# Designing a nanobody against a GIY-YIG domain-containing protein

The target is a bacterial GIY-YIG domain-containing protein, or possibly one domain of it: MKDYYVYILLCNDGSYYTGMTSNMDARLWQHNNAYFPECYTASRLPLKLVYQTTFSDKYQAFDFEHRIKGWSRKKKQALISVDWNALSKVNN

The starting nanobody, numbered sequentially along its chain, is: QVQLQESGGGLVQAGGSLRLSCVASGRTVDFLFDVWFRQAPGKERKFVAAIMDDIPIYAESVKGRFTISRDNAKNTVHLQMNSLKPEDTAVYYCHSVDEDTVKHYWGKGTQVTVSS

Every structure and change in binding here is a computer model's prediction, and none is measured.

## Leucine 32 to tryptophan, methionine 52 to tyrosine

Problem: In the binder's CDR1 loop, Leu32 touches target Trp71 and Lys75. In CDR2, Met52 touches target Phe64 and Trp71. How do larger aromatic side chains fare here?

Solution: The mutant underperforms in silico, so the starting design remains the running best. The model cannot place the mutant reliably, leaving no new contacts to inspect. One or both rings may be too bulky.

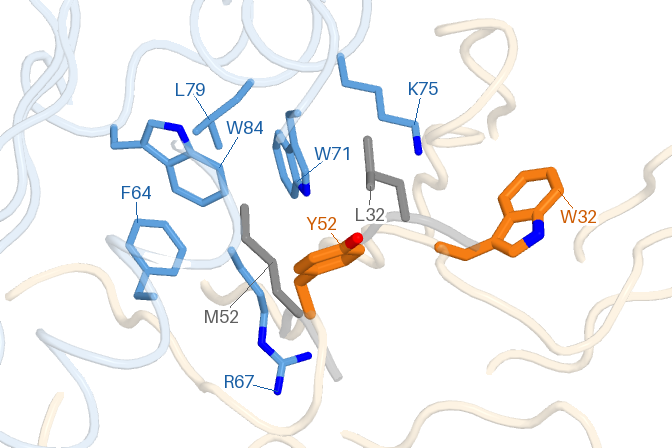
Leucine 32 to tryptophan and methionine 52 to tyrosine are overlaid on the earlier pose, with old side chains gray, new ones orange, and target residues including Phe64, Trp71 and Lys75 blue. The close-ups each come from a single predicted structure, whose polar contacts are dashed; the discussion ignores those that don't recur across predictions.

## Glutamate 99 to valine, valine 102 to leucine

Problem: In CDR3, Glu99 forms a salt bridge with target Lys75, and Val102 rests against target Lys74. What happens with an uncharged Val99 and a longer Leu102?

Solution: The mutant is far superior by the score and becomes the running best. The binder shifts, setting Val99 against target Lys74 and Lys75, and Leu102 against target Gln77 and Ala78. Binder Asp53 now pairs with target Lys75, while binder Leu32 loses its contacts. Lysine's long hydrocarbon stem can suit a nonpolar neighbor, which may explain part of the gain, though neither mutation is tested alone.

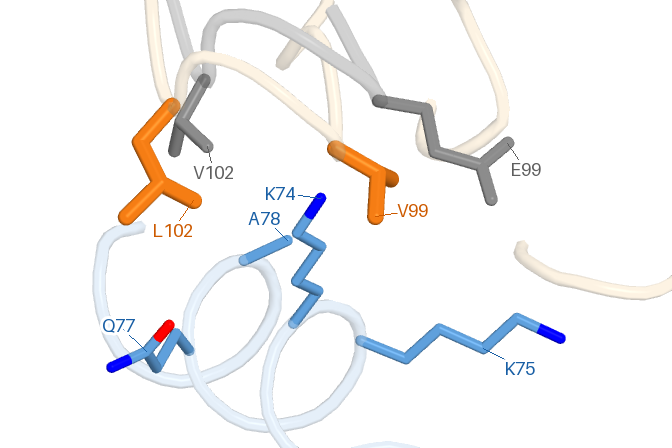
Glutamate 99 to valine and valine 102 to leucine appear near target Lys74, Lys75, Gln77 and Ala78, with the earlier binder overlaid on the mutant's pose.

## Methionine 52 to leucine, proline 56 to leucine

Problem: In CDR2, Met52 now touches target Trp71 and Lys75, while binder Pro56 makes no consistent target contact. What does leucine do at both positions?

Solution: This pair outperforms the running best in silico and is carried forward. Leu52 nestles against target Phe64, Trp71 and Trp84, and binder Asp54 gains a salt bridge with target Arg67. Branched leucine plausibly suits that aromatic cluster. Leu56 finds no steady partner, but removing proline could alter the loop.

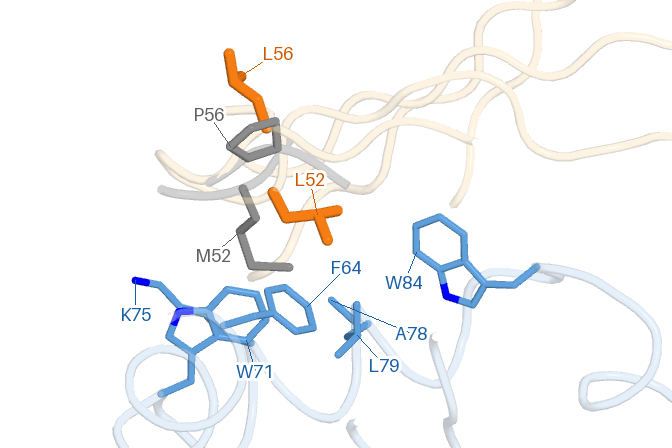
Methionine 52 to leucine and proline 56 to leucine are shown with target Phe64, Trp71 and Trp84.

## Aspartate 53 to asparagine, histidine 95 to phenylalanine

Problem: Asp53 in CDR2 forms a salt bridge with target Lys75, and His95 in CDR3 touches target Val82. How do neutral Asn53 and nonpolar Phe95 compare?

Solution: The mutant is inferior by the score and is dropped. Asn53 hydrogen-bonds to target Lys75, and Phe95 adds contact with target Leu87. However, the binder moves, and its Phe47 and Ala50 leave target Trp84. Losing that packing and the charge pair probably outweighs the gains.

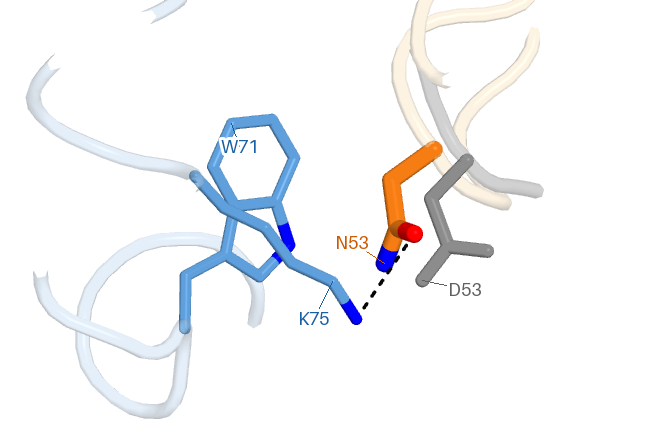
Aspartate 53 to asparagine is shown with target Trp71 and Lys75.

## Valine 97 to alanine, aspartate 100 to lysine

Problem: In CDR3, Val97 only grazes target Ala78, Ser81 and Val82, while Asp100 shares a backbone hydrogen bond with target Lys74. What follows from a smaller Ala97 and a positive Lys100?

Solution: The mutant underperforms heavily in silico, and the running best stands. Ala97 just brushes target Val82, and Lys100 loses the hydrogen bond. Repulsion from target Lys74 is a likely cost, though trimming valine may also matter.

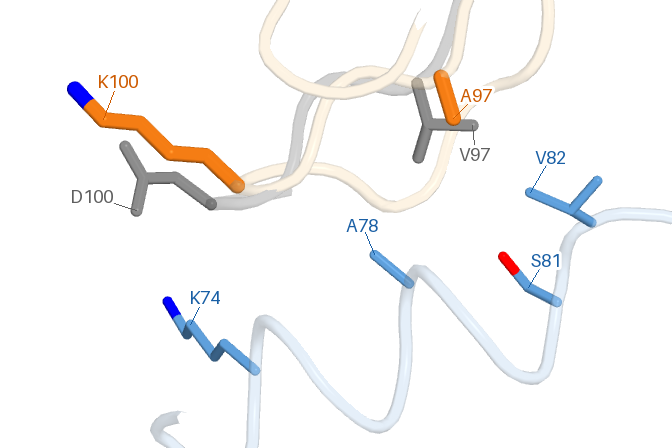
Valine 97 to alanine and aspartate 100 to lysine appear with target Lys74, Ala78, Ser81 and Val82.

## Aspartate 100 to glutamate, histidine 104 to asparagine

Problem: In CDR3, Asp100 has its backbone bond with target Lys74, while His104 hydrogen-bonds to target Ser81 and lies against it and Val82. How do Glu100 and Asn104 fare?

Solution: By the score they are inferior, and neither is kept. Glu100 gains a salt bridge with target Lys74, but Asn104 retains only the hydrogen bond. The histidine ring's packing may be worth more than the added charge pair.

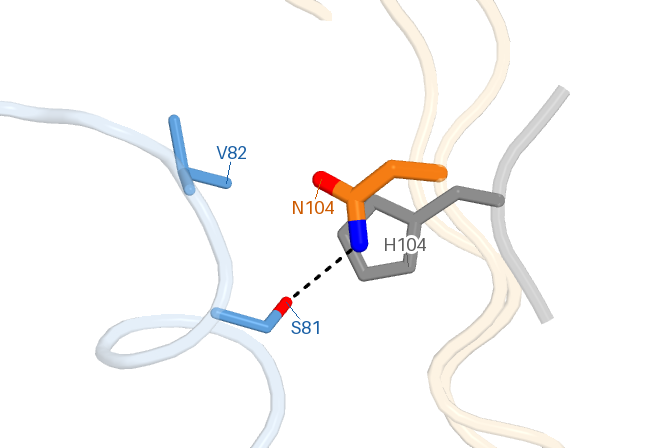
Histidine 104 to asparagine is shown with target Ser81 and Val82.

## Leucine 52 to arginine, isoleucine 55 to lysine

Problem: In CDR2, Leu52 touches target Phe64, Trp71 and Trp84, and Ile55 touches target Phe64, Arg67 and Trp71. What do two long, positive side chains do here?

Solution: Far inferior by the score, this mutant is discarded. No dependable docking arrangement emerges. Burying charges in an oily patch, close to positive target Arg67, is probably costly.

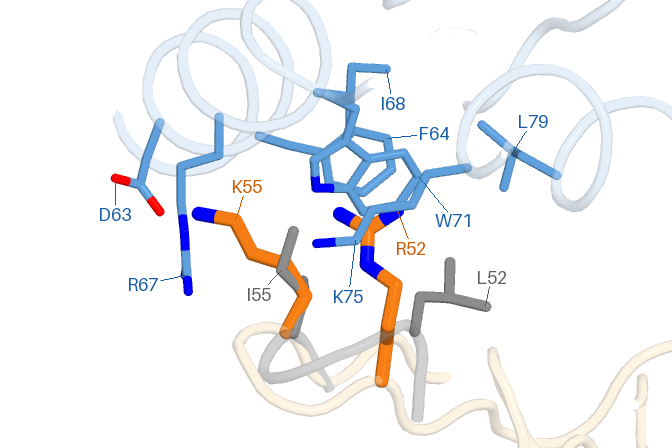
Leucine 52 to arginine and isoleucine 55 to lysine are overlaid on the earlier pose near target Phe64, Arg67 and Trp71.

## Leucine 102 to valine, histidine 104 to phenylalanine

Problem: In CDR3, Leu102 covers target Gln77 and Ala78, and His104 engages target Ser81 and Val82. What comes of restoring Val102 alongside a nonpolar Phe104?

Solution: The mutant underperforms by a wide margin in silico and is dropped. Val102 only skims target Ser81, while Phe104 touches that serine without a hydrogen bond. Shorter reach and lost polarity may both contribute.

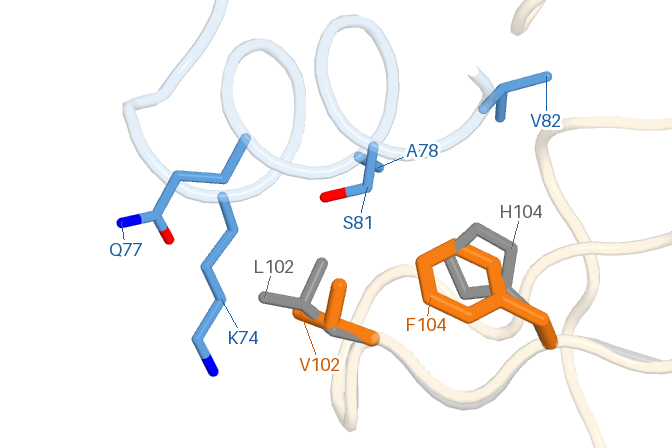
Leucine 102 to valine and histidine 104 to phenylalanine appear with target Gln77, Ala78, Ser81 and Val82.

## Leucine 52 to phenylalanine, isoleucine 57 to leucine

Problem: In CDR2, Leu52 and Ile57 both touch target Phe64 and Trp84, and Leu52 also meets target Trp71. How do Phe52 and Leu57 compare?

Solution: The pair is inferior by the score, leaving the running best unchanged. Leu57 adds target Phe55, but Phe52 settles against target Trp71 and Lys75, away from Phe64 and Trp84. The ring may fit the cluster less neatly than leucine.

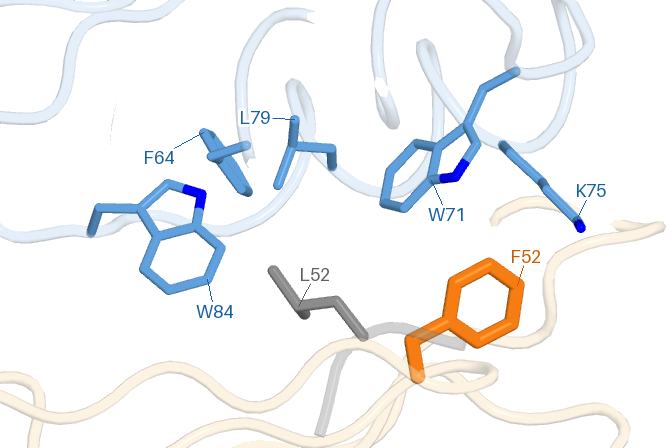
Leucine 52 to phenylalanine is shown with target Phe64, Trp71, Lys75 and Trp84.

## Aspartate 54 to lysine, histidine 104 to asparagine

Problem: Asp54 in CDR2 pairs with target Arg67, and His104 in CDR3 engages target Ser81 and Val82. What happens with Lys54 and Asn104?

Solution: In silico the mutant greatly underperforms, and it is set aside. Lys54 loses the salt bridge and scarcely reaches target Arg67, while Asn104 again keeps only its hydrogen bond. The drop exceeds that of the earlier Asn104 mutant, suggesting a penalty for reversing the charge.

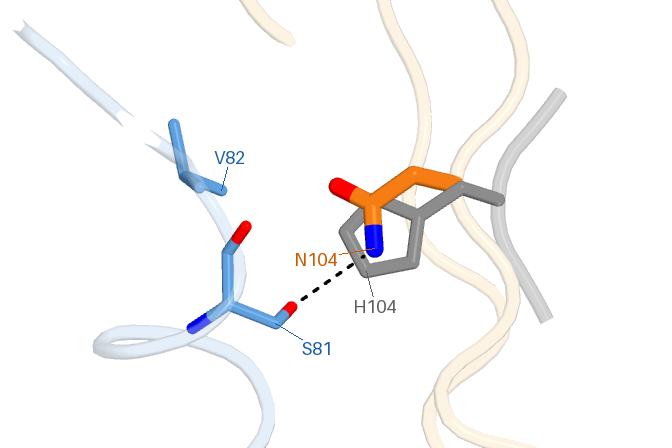
Histidine 104 to asparagine appears beside target Ser81 and Val82.

## Aspartate 30 to serine, leucine 52 to phenylalanine

Problem: Asp30 in CDR1 has no regular target partner, while Leu52 sits against target Phe64, Trp71 and Trp84. How does Phe52 fare alongside Ser30?

Solution: The mutant is inferior by the score and is not kept. Ser30 also lacks a partner. Phe52 touches target Trp71, Leu79, Val82 and Trp84, but binder Val35 and Ala50 lose that last tryptophan. The ring may crowd its neighbors.

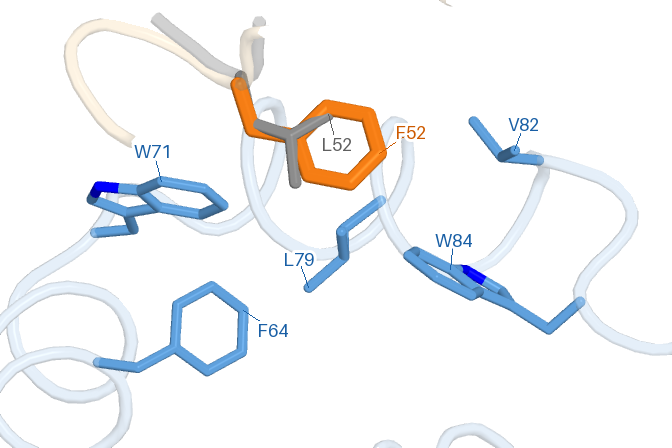
Leucine 52 to phenylalanine is shown with target Trp71, Leu79, Val82 and Trp84.

## Valine 29 to isoleucine, leucine 52 to phenylalanine

Problem: Val29 in CDR1 makes no lasting target contact, and Leu52 spans the target's aromatic cluster. What about Phe52 alongside Ile29?

Solution: This mutant underperforms in silico and is dropped too. Ile29 gains no steady contact, and Phe52 meets target Trp71 and Lys75. In all three Phe52 mutants, that position loses target Phe64, which points toward a preference for leucine.

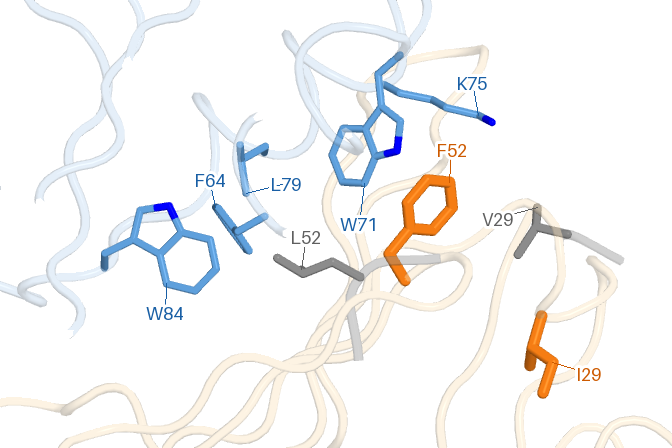
Valine 29 to isoleucine and leucine 52 to phenylalanine appear with target Phe64, Trp71, Lys75 and Trp84.

## Isoleucine 57 to leucine, aspartate 100 to glutamate

Problem: Ile57 in CDR2 touches target Phe64 and Trp84, and Asp100 in CDR3 has its backbone bond with target Lys74. What do Leu57 and Glu100 do together?

Solution: The mutant is superior by the score and becomes the running best. Leu57 lies against target Phe55 and Phe64, while Glu100 preserves the backbone bond. Reaching target Phe55 may help, but the contacts do not settle the cause. Each mutation appears earlier in an underperforming pair, so a pair's result need not hold for each member.

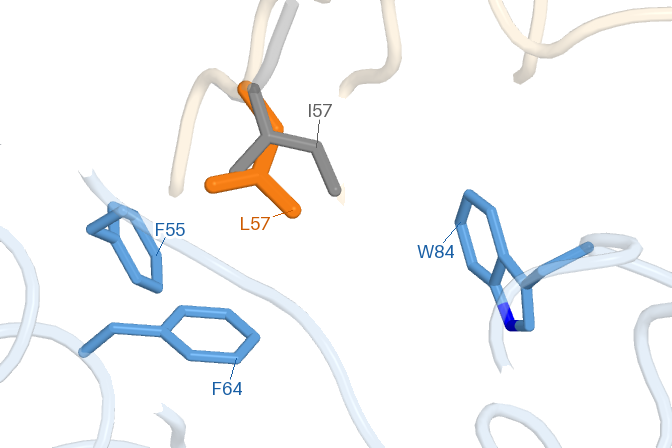
Isoleucine 57 to leucine is shown with target Phe55, Phe64 and Trp84.

## Isoleucine 55 to leucine, histidine 104 to glutamine

Problem: Binder Ile55 touches target Phe64, Arg67 and Trp71, and binder His104 engages target Ser81 and Val82. How do the similar Leu55 and Gln104 compare?

Solution: They underperform in silico, and the running best holds. Leu55 keeps only target Phe64. Gln104 hydrogen-bonds to the backbone of target Ser81 but loses Val82. Shape appears to matter even when the chemistry is conserved.

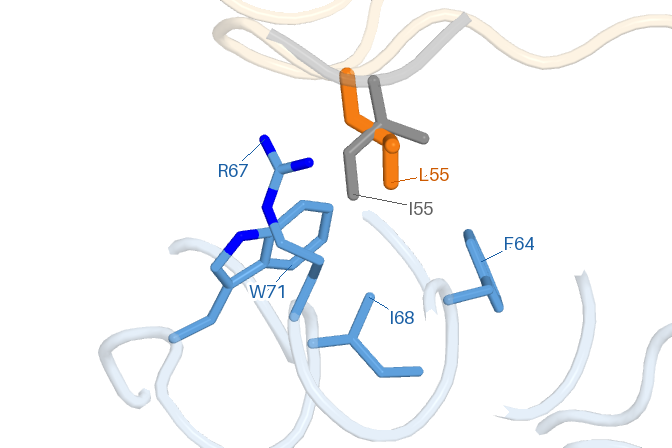
Isoleucine 55 to leucine is shown with target Phe64, Arg67 and Trp71.

## Aspartate 54 to serine, leucine 102 to arginine

Problem: Binder Asp54 pairs with target Arg67, and binder Leu102 covers target Gln77 and Ala78. What follows from neutral Ser54 and positive Arg102?

Solution: The mutant is inferior by the score and is set aside. Ser54 replaces the salt bridge with a hydrogen bond, while Arg102 keeps leucine's partners. The cost may lie in the lost charge pair, or in bringing arginine to a lysine-bearing helix.

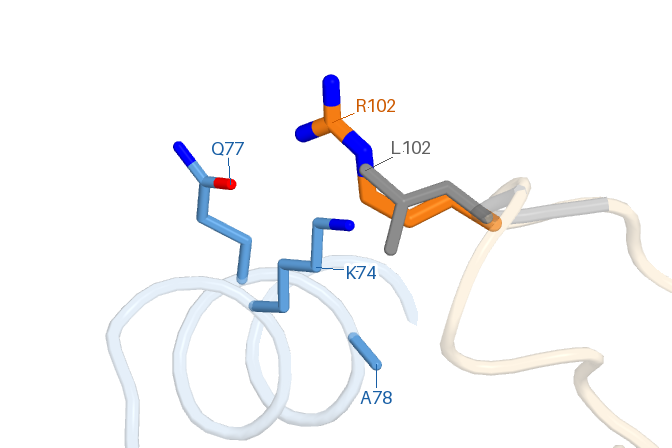
Leucine 102 to arginine appears with target Lys74, Gln77 and Ala78.

## Phenylalanine 33 to isoleucine, isoleucine 55 to valine

Problem: Phe33 in CDR1 spans target Trp71, Lys75, Ala78 and Leu79, while Ile55 in CDR2 touches target Phe64, Arg67 and Trp71. What happens when both shrink?

Solution: The mutant underperforms in silico and is not kept. Ile33 retains only target Ala78, and Val55 loses target Trp71. Both probably lack the reach to cover this surface.

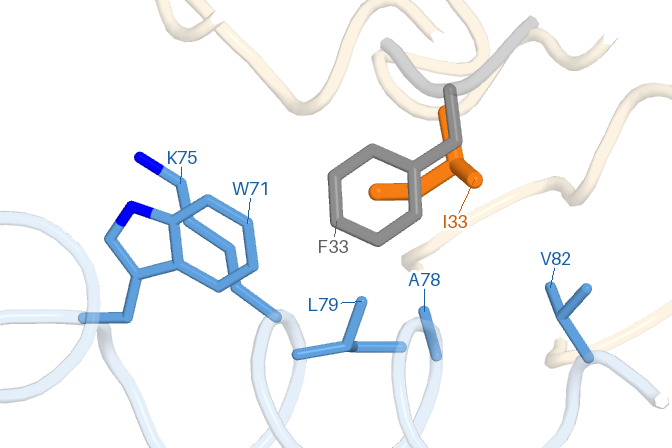
Phenylalanine 33 to isoleucine is shown with target Trp71, Lys75, Ala78 and Leu79.

## Leucine 57 to threonine, valine 99 to alanine

Problem: Leu57 in CDR2 rests on target Phe55 and Phe64, and Val99 in CDR3 on target Lys74, Lys75 and Ala78. How do polar Thr57 and small Ala99 fare?

Solution: By the score the mutant is far inferior, and the running best stays. Its placement is too uncertain to assign contacts. Removing nonpolar surface from two loops at once may leave too little to anchor it.

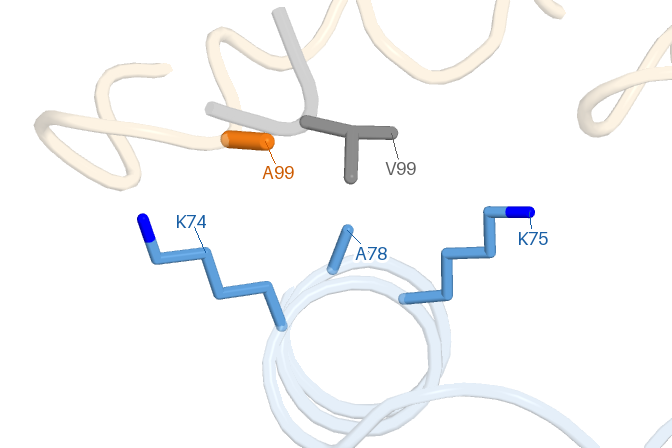
Valine 99 to alanine is shown with target Lys74, Lys75 and Ala78.

## What the target wants from a binder

The overall best design is: QVQLQESGGGLVQAGGSLRLSCVASGRTVDFLFDVWFRQAPGKERKFVAAILDDILLYAESVKGRFTISRDNAKNTVHLQMNSLKPEDTAVYYCHSVDVETLKHYWGKGTQVTVSS

It is far superior to the start by the score, and its interface is confidently predicted. It carries methionine 52 to leucine, proline 56 to leucine, isoleucine 57 to leucine, glutamate 99 to valine, aspartate 100 to glutamate and valine 102 to leucine.

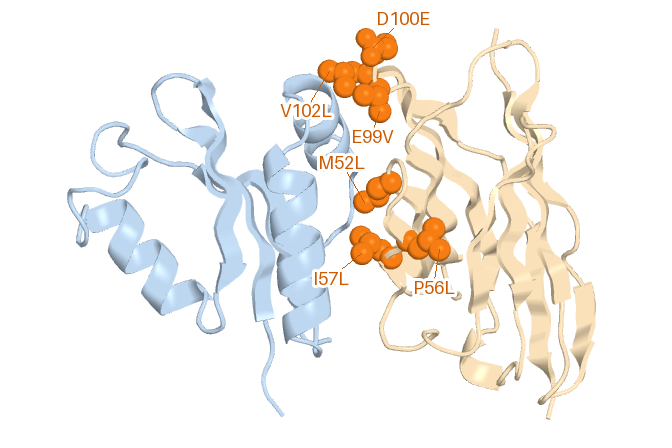
The whole final complex shows the target in pale blue, the binder in pale orange and the mutated side chains as orange spheres.

Because the mutations come in pairs, each position's preference is an inference. The predictions favor aliphatic binder residues Leu52, Ile55 and Leu57 against the target's aromatic patch of Phe55, Phe64, Trp71 and Trp84, with a broad ring at binder Phe33 alongside. Binder Val35, Phe37, Phe47 and Ala50 surround target Trp84. Along the target's helix from Lys74 to Ser81, the model prefers nonpolar binder Val99 and Leu102, plus His104, which both packs and hydrogen-bonds.

Around this core, the predictions favor acidic binder residues at 53, 54 and 100, facing target Lys75, Arg67 and Lys74 respectively. The binder's framework adds a salt bridge from Arg45 to target Asp83. In the binder, they argue against aromatic rings at 52, positive charges at 52, 54, 55, 100 and 102, replacing His104, and shrinking the nonpolar side chains at 33, 55, 57, 99 and 102.